# Mutating a minibinder against a Chlamydiota S-adenosylmethionine decarboxylase

The target is S-adenosylmethionine decarboxylase proenzyme from Chlamydiota, the precursor of an enzyme of polyamine synthesis. The site spans helical surface, a strand and the neighboring loops, offering a mix of nonpolar side chains, charges and accessible backbone.

Target sequence: MEIENINKKNKEILSYDFFGKHLLANYIDCSFEALIDFKKLEEVIKKGCIAAKATVLDYKSQIFQPNNGFSMIVLLSESHASIHTYPEHKSCFIDFFTCGTTCQPQNFNDILQNFLKPKVIKQKIFLRENQIEEEHFQRK

Starting binder, 68 residues: QKYHSQYREELAKDDPELRALLVEHDRLMGKLFKQYAEGGPKSVKDDLLDQAVVVNDKIIDRVRKLNQ

Structure prediction before any mutation:
């Protein structure tokens, strides 16, 4: 009985109250021309967020000299996205983090891949839970 | 519960223009993701996505004005 009650509590704590999906991706050997087409890259990133079922609320972007690195941070109603490019390495780092279960980060990837043309993608999707496990804190 | 979704509702509660834009964006997203689920034609999905982008650009413009 006590074990069943603890298991029910753990299942309730692990519900979708604060659930998120965090896509982390490295795009490798991208099109150099696409990486430095900052206006188009900005539009492609916004389009990718929308294709992933996110709503873009605002964004900030910056070009960094001398290598024309591009950074963009996107505020979504569902959380955030970001990109940091390294044209001198034909590569970029991508974050796509959304709360809830409705967003589809693979659609974001599909839009960006069609534009950036990476030869290799190294990526992971992490599930982010909304609570700390209190059993671990209270056991000692 | 979608903490960031509640924030966009809070931002729009006193702004009818932003509220209307969010409603239209949600309508287009509903149509788009129905097409994804049904395996609809690429041209229809691309057109719905393009329409959603246009509405989202208006959302961004409105949010920026509200934050100035």
């Amino acid at each position: 009985m006590e074990i069943e009650n603890i298991n029910k509590k753990n299942k309730e704590i692990l519900s979708y109250d604060f659930f998120g999906k965090h896509l982390l991706a490295n795009y490798i050997d991208c099109s150099f021309e696409a990486l430095i087409d900052f206006k188009k890259l900005e539009e492609v990133i916004k389009k990718g967020c929308i294709a992933a079922k996110a709503t873009v609320l605002d964004y900030k972007s910056q070009i960094f000299q001398p290598n024309n690195g591009f950074s963009m941070i996107v505020l979504l109603s569902e959380s955030h996205a970001s990109i940091h490019t390294y044209p001198e390495h034909k590569s970029c780092f991508i974050d796509f983090f959304t709360c809830g279960t409705t967003c589809q980060p693979q659609n974001f990837n599909d839009i960006l891949q069609n534009f950036l043309k990476p030869k290799v993608i190294k990526q992971k999707i992490f599930l982010r839970e909304n609570q700390i496990e209190e059993e671990h804190f209270q056991r000692k | 519960q979608k903490y960031h979704s509640q924030y966009r509702e809070e931002l729009a509660k006193d702004d009818p223009e932003l509220r209307a834009l969010l409603v239209e964006h949600d309508r287009l997203m509903g149509k788009l993701f129905k097409q994804y689920a049904e395996g609809g034609p690429k041209s229809v999905k691309d057109d719905l996505l393009d329409q959603a982008v246009v509405v989202n650009d208006k959302i961004i413009d409105r949010v920026r004005k509200l934050n100035q």

Every structure and every effect on binding described here is computed, and none has been measured.

In the starting model, binder helix 3 runs across target Lys46, Lys47 and Ile50 to the strand at Leu57 to Tyr59. Helix 2 covers the target from Ile50 to Thr55, and the binder's N-terminal end lies near target Ser77. Each trial mutates the current lead, which begins as this design.

## Trial 1: Ala52→Leu

Binder Ala52, in helix 3, only grazes target Ile50. The Leu variant is predicted to be a better binder than the starting design. Leu reaches far enough to pack against Ile50, probably burying nonpolar surface that a methyl group leaves open. This variant becomes the current lead.

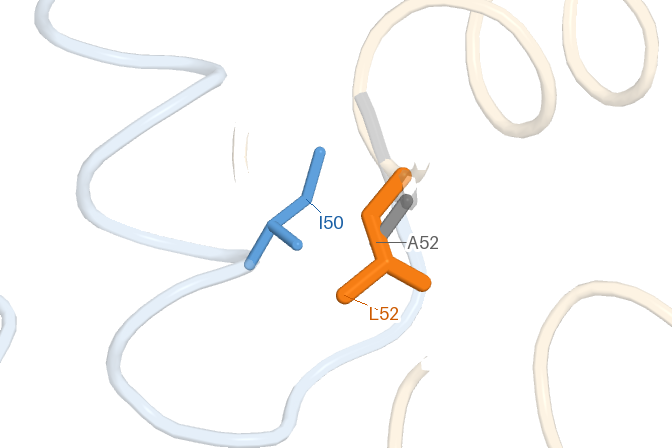
Ala52→Leu beside target Ile50, with the old side chain gray, the new one orange and target residues blue, as in all close-ups. Throughout, dashed lines are the polar contacts of just the one model drawn; the discussion ignores those that don't recur across predictions.

## Trial 2: His25→Leu

Binder His25, in helix 2, rests against target Thr55. The variant's predicted affinity comes out far behind the current lead's. Leu makes no lasting target contact, and the binder docks differently. The flat, polar ring may suit the surface around Thr55 better than a branched hydrocarbon does. His25 stays.

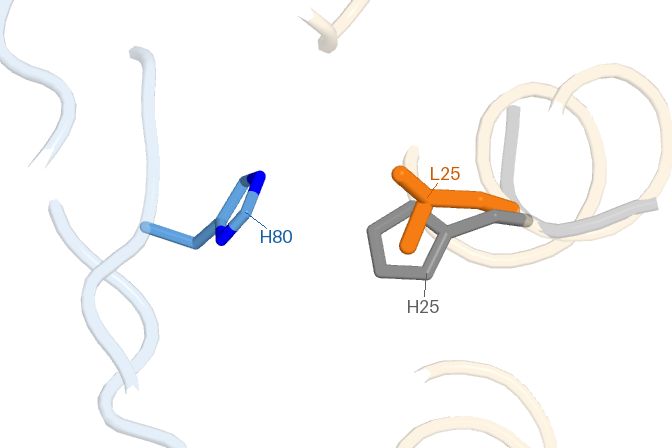
His25→Leu with target His80, the two binder models superimposed.

## Trial 3: Asp57→Tyr

Binder Asp57, in helix 3, forms a salt bridge with target Lys46, though it also sits near the like charge of target Glu43. The computed verdict on Tyr is reduced binding. The binder adopts another pose, with Tyr against target Phe64 and His84. The salt bridge is apparently worth more than relief from Glu43, and Asp57 is kept.

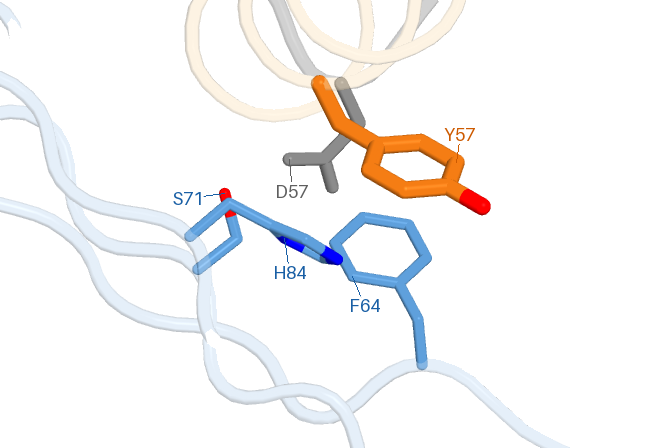
Asp57→Tyr with target Phe64, Ser71 and His84, the two binder models superimposed.

## Trial 4: Leu52→Ser

Binder Leu52 packs against target Ile50. With Ser here, modelled binding is worse. Ser hardly reaches Ile50, and although binder Arg64 picks up packing on target Tyr59, that does not compensate. As with Ala, the side chain is probably too small to cover the isoleucine. Leu52 remains.

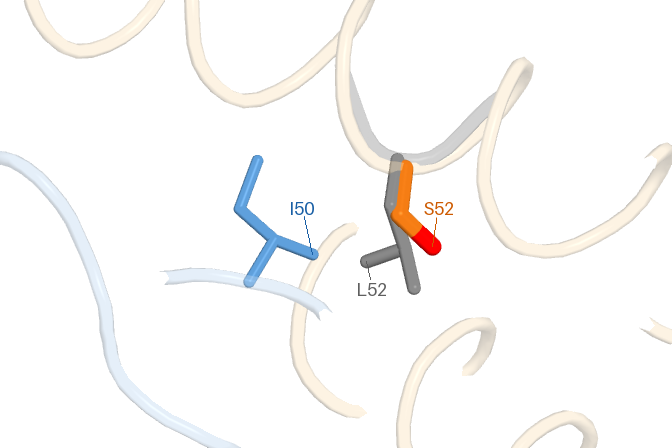
Leu52→Ser next to target Ile50.

## Trial 5: Gln51→Lys

Binder Gln51, in helix 3, has no consistent contact with the target. Lys is predicted to be neutral for binding. It makes no lasting contact either, so the added charge presumably sits in solvent. The current lead is unchanged.

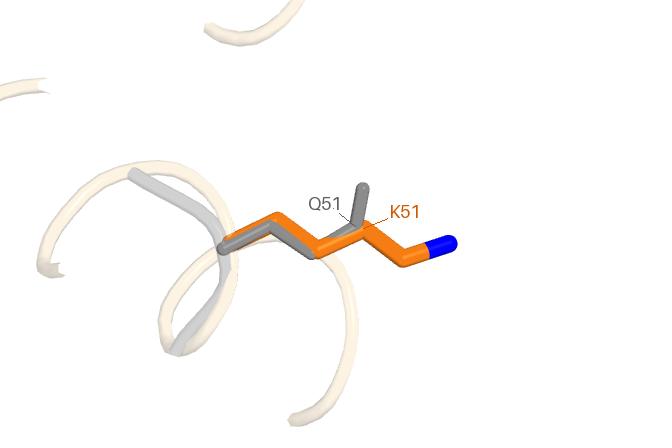
Gln51→Lys, with no target residue near enough to draw.

## Trial 6: Arg8→Lys

Binder Arg8, in helix 1, lies against target Ser77. The Lys variant is predicted to be a much worse binder than the current lead. It cannot be placed on the target with confidence, so there are no reliable contacts to explain the loss. Keeping the positive charge is evidently not enough, and the mutation is dropped.

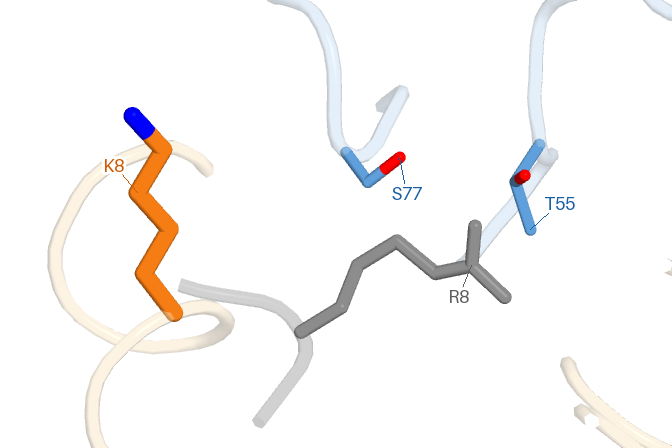
Arg8→Lys with target Thr55 and Ser77, the two binder models superimposed.

## Trial 7: Tyr7→Phe

Binder Tyr7, in helix 1, packs against target Leu57. Predicted affinity with Phe comes out about even with the current lead's. The ring now touches target Ser77 instead, which suggests that neither the hydroxyl nor the exact packing partner matters much. Tyr7 is retained.

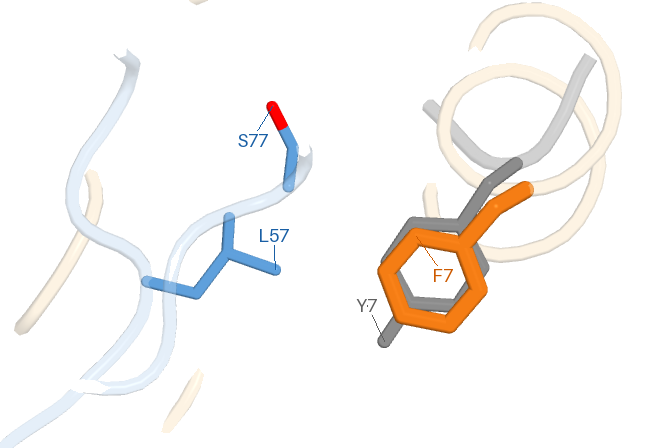
Tyr7→Phe near target Leu57 and Ser77.

## Trial 8: Ile60→Leu

Binder Ile60, in helix 3, sits on target Val56, Asp58 and Tyr59. The computed verdict on Leu is greatly reduced binding. Leu keeps Asp58 and Tyr59 but loses Val56, and the pose shifts.

Binder His4, His25 and Met29 come away from target Glu78, Thr55 and Ile50, respectively. Binder Arg8 gains a hydrogen bond to the backbone of target Leu57, while binder Tyr36 packs on target Lys53 and hydrogen-bonds to Asn107. Since Ile and Leu are isomers, shape is the likely issue: branching at the β-carbon may fit this strand better. Ile60 stays.

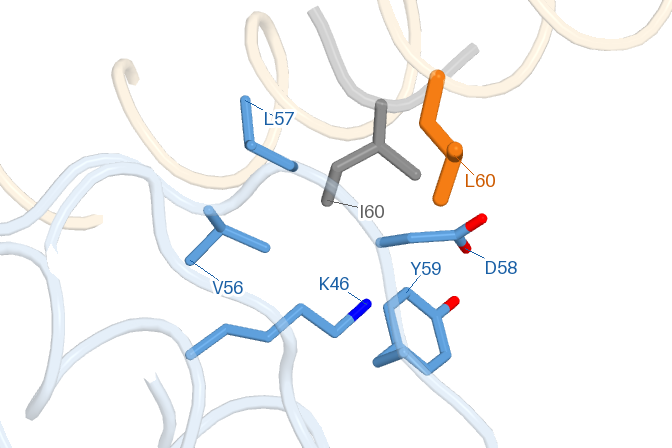
Ile60→Leu with target Lys46, Val56, Leu57, Asp58 and Tyr59.

## Trial 9: Tyr36→His

Binder Tyr36, in helix 2, just brushes target Ala51 and Asn107. With His, predicted binding is far worse, and no dependable pose emerges. Such light contacts do not explain so large a loss, though the bigger ring might help support the binder's own helices. The mutation is discarded.

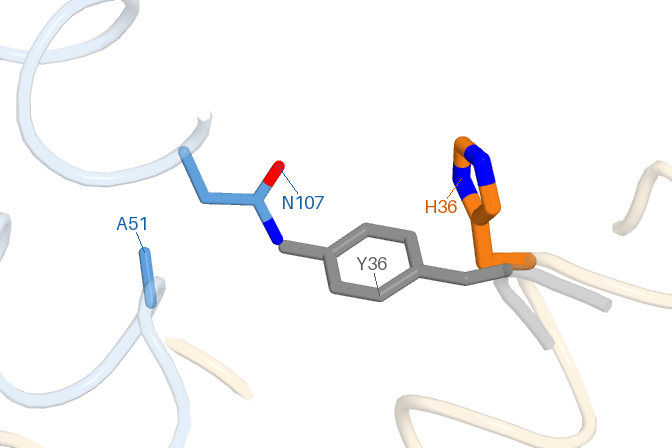
Tyr36→His with target Ala51 and Asn107, the two binder models superimposed.

## Trial 10: Met29→Leu

Binder Met29, in helix 2, packs against target Ile50 and Lys53. Leu is expected to be roughly neutral for binding. It only skims Ile50, and the binder shifts: its His4, His25 and Phe33 lose target Glu78, Thr55 and Gln104, respectively. Meanwhile, binder Arg8 packs on target Leu57 and hydrogen-bonds to the backbone of Val56 and Leu57. Gains and losses seem to cancel, and Met29 stays.

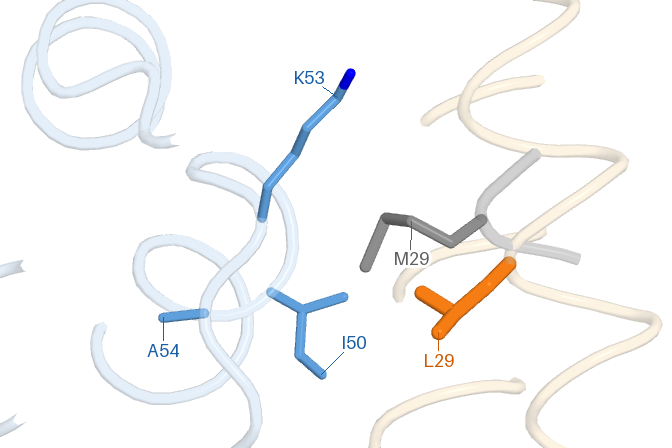
Met29→Leu with target Ile50, Lys53 and Ala54.

## Trial 11: Gln6→Pro

Binder Gln6, at the start of helix 1, has no stable target contact. The Pro variant is predicted to be a better binder than the current lead. Pro makes no stable contact either, but the pose shifts. The backbone of binder Tyr3 now hydrogen-bonds to target Thr55, and binder Arg8 bonds to the backbone of target Val56 and Leu57. Binder His4, His25 and Met29 give up target Glu78, Thr55 and Lys53, respectively.

Proline restricts the backbone and is often comfortable in a helix's first turn, so it may hold the N-terminal segment in a useful position. Gln6→Pro joins Leu52 in the current lead.

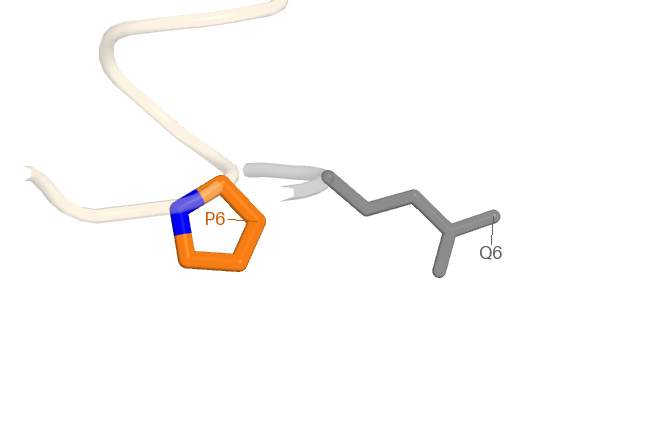
Gln6→Pro with the two binder models superimposed and no target residue near enough to draw.

## Trial 12: Lys31→Glu

Binder Lys31, in helix 2, does not consistently touch the target. The variant's computed affinity comes out about level with the current lead's. Glu also stays clear of the target, which probably explains why even a charge reversal passes unnoticed. It is not carried forward.

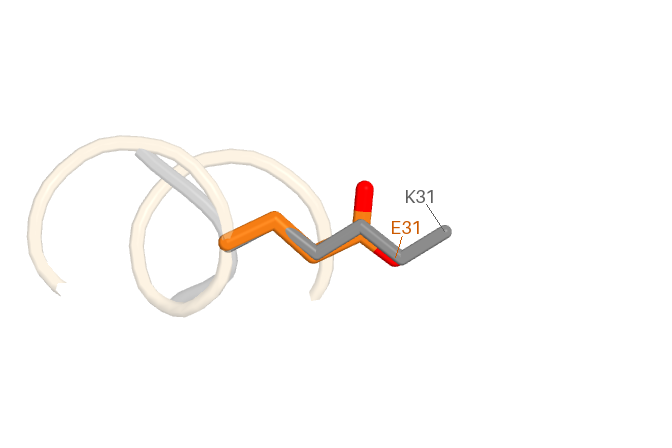
Lys31→Glu, with no target residue within drawing range.

## Trial 13: Arg8→Gln

Binder Arg8 now packs on target Leu57 and hydrogen-bonds to the backbone of target Val56 and Leu57. The predicted verdict on Gln is improved binding. Gln keeps the packing without those hydrogen bonds, and binder Asn56 gains packing on target Val56.

A shorter, neutral side chain may be easier to accommodate beside this strand, letting helix 3 settle against it. Lys was tried before Pro6 and the shift in pose, so the two substitutions are not directly comparable. Gln8 enters the current lead.

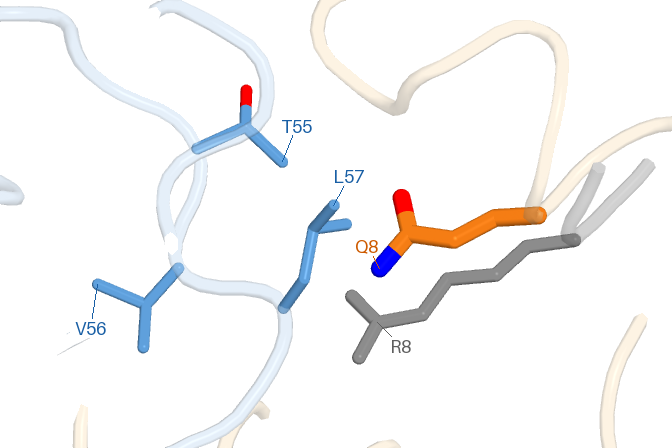
Arg8→Gln with target Thr55, Val56 and Leu57.

## Trial 14: Leu52→Asp

Binder Leu52 still rests on target Ile50. With Asp, modelled binding is worse. Asp does reach Ile50, but binder Asn56 loses its packing on target Val56. A carboxylate is costly to pull out of water against a hydrocarbon, so the results with Ala, Ser and Asp together suggest a need for both reach and nonpolar character. Leu52 is kept.

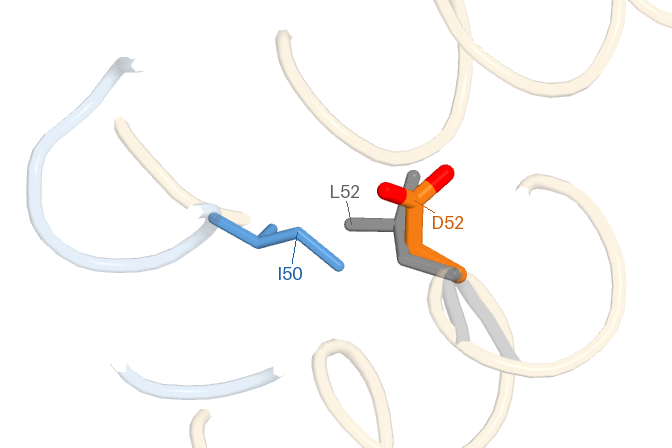
Leu52→Asp next to target Ile50.

## Trial 15: Ser5→Met

Binder Ser5, in the N-terminal loop, lightly touches target Thr55, Leu57 and Ser77. Met is predicted to be detrimental to binding. It packs on Leu57 and Ser77, but binder Gln8 loses its hold on Leu57. The larger side chain may simply crowd out a better-placed neighbor. Ser5 stays.

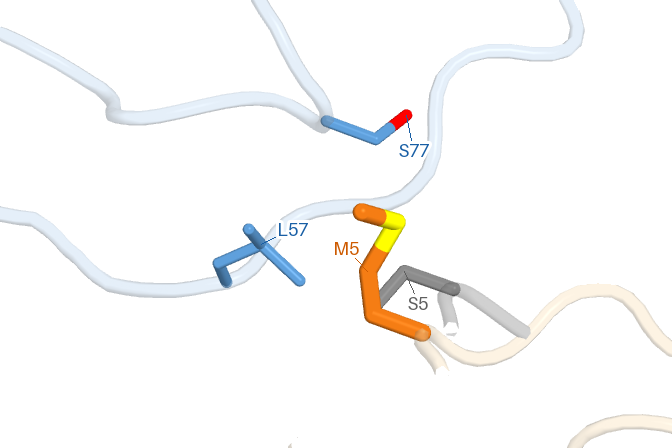
Ser5→Met with target Leu57 and Ser77.

## Trial 16: Asn56→Met

Binder Asn56, in helix 3, packs on target Val56 and hydrogen-bonds to its backbone. The Met variant is predicted to be about as good a binder as the current lead. It gives up the hydrogen bond and packs against target Lys46, Ile50 and Val56, apparently an even trade. Asn56 is retained.

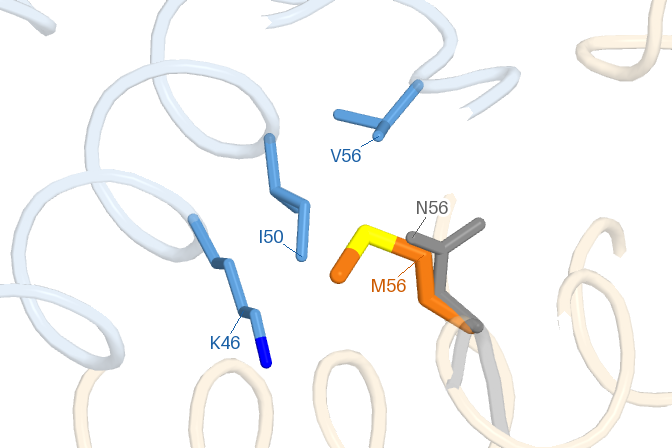
Asn56→Met with target Lys46, Ile50 and Val56.

## The resulting design

The best design overall is Gln6→Pro/Arg8→Gln/Ala52→Leu. It is predicted to bind far better than the starting design, and its interface is modelled with confidence.

Final sequence: QKYHSPYQEELAKDDPELRALLVEHDRLMGKLFKQYAEGGPKSVKDDLLDQLVVVNDKIIDRVRKLNQ

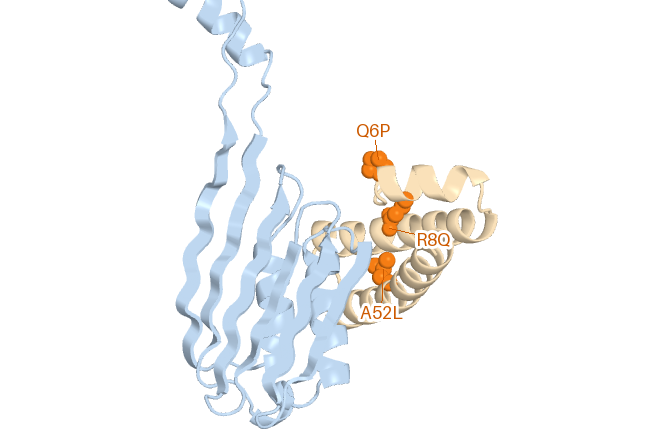
The whole final complex, with the target pale blue, the binder pale orange and side chains that differ from the start as orange spheres.

## What this target wants from a binder

The predictions favor nonpolar cover for the target helix, flanked by acids. Binder Leu49 and Leu52 pack on target Ile50, Val53 lies on target Lys46 and Lys47, and Phe33 covers target Ala51 and Lys53. Binder Asp50 and Asp57 pair with target Lys47 and Lys46, respectively. Of these positions, only 52 and 57 were varied, so the rest are supported by modelled contacts alone.

Along the target strand, the models favor Ile at binder position 60 and accept either Asn or Met at 56. Binder Arg64, also untested, forms a salt bridge with target Asp58 and bonds to the backbone of Tyr59. Near the N-terminus they favor Pro6 and, in that background, a neutral Gln8 against target Leu57, with binder Tyr3 contacting target Lys53 and Thr55. Binder Tyr36, beside target Asn107, is worth keeping, as is His25, although it was tested only before it lost contact with Thr55.

The predictions argue against small or charged residues at binder position 52, replacing the acid at 57 with an aromatic, and extra bulk at 5. They also warn against assuming that similar residues are interchangeable: Ile60→Leu and Arg8→Lys both carry large predicted losses. The substitutions tried at 7, 29, 31 and 51 make little computed difference.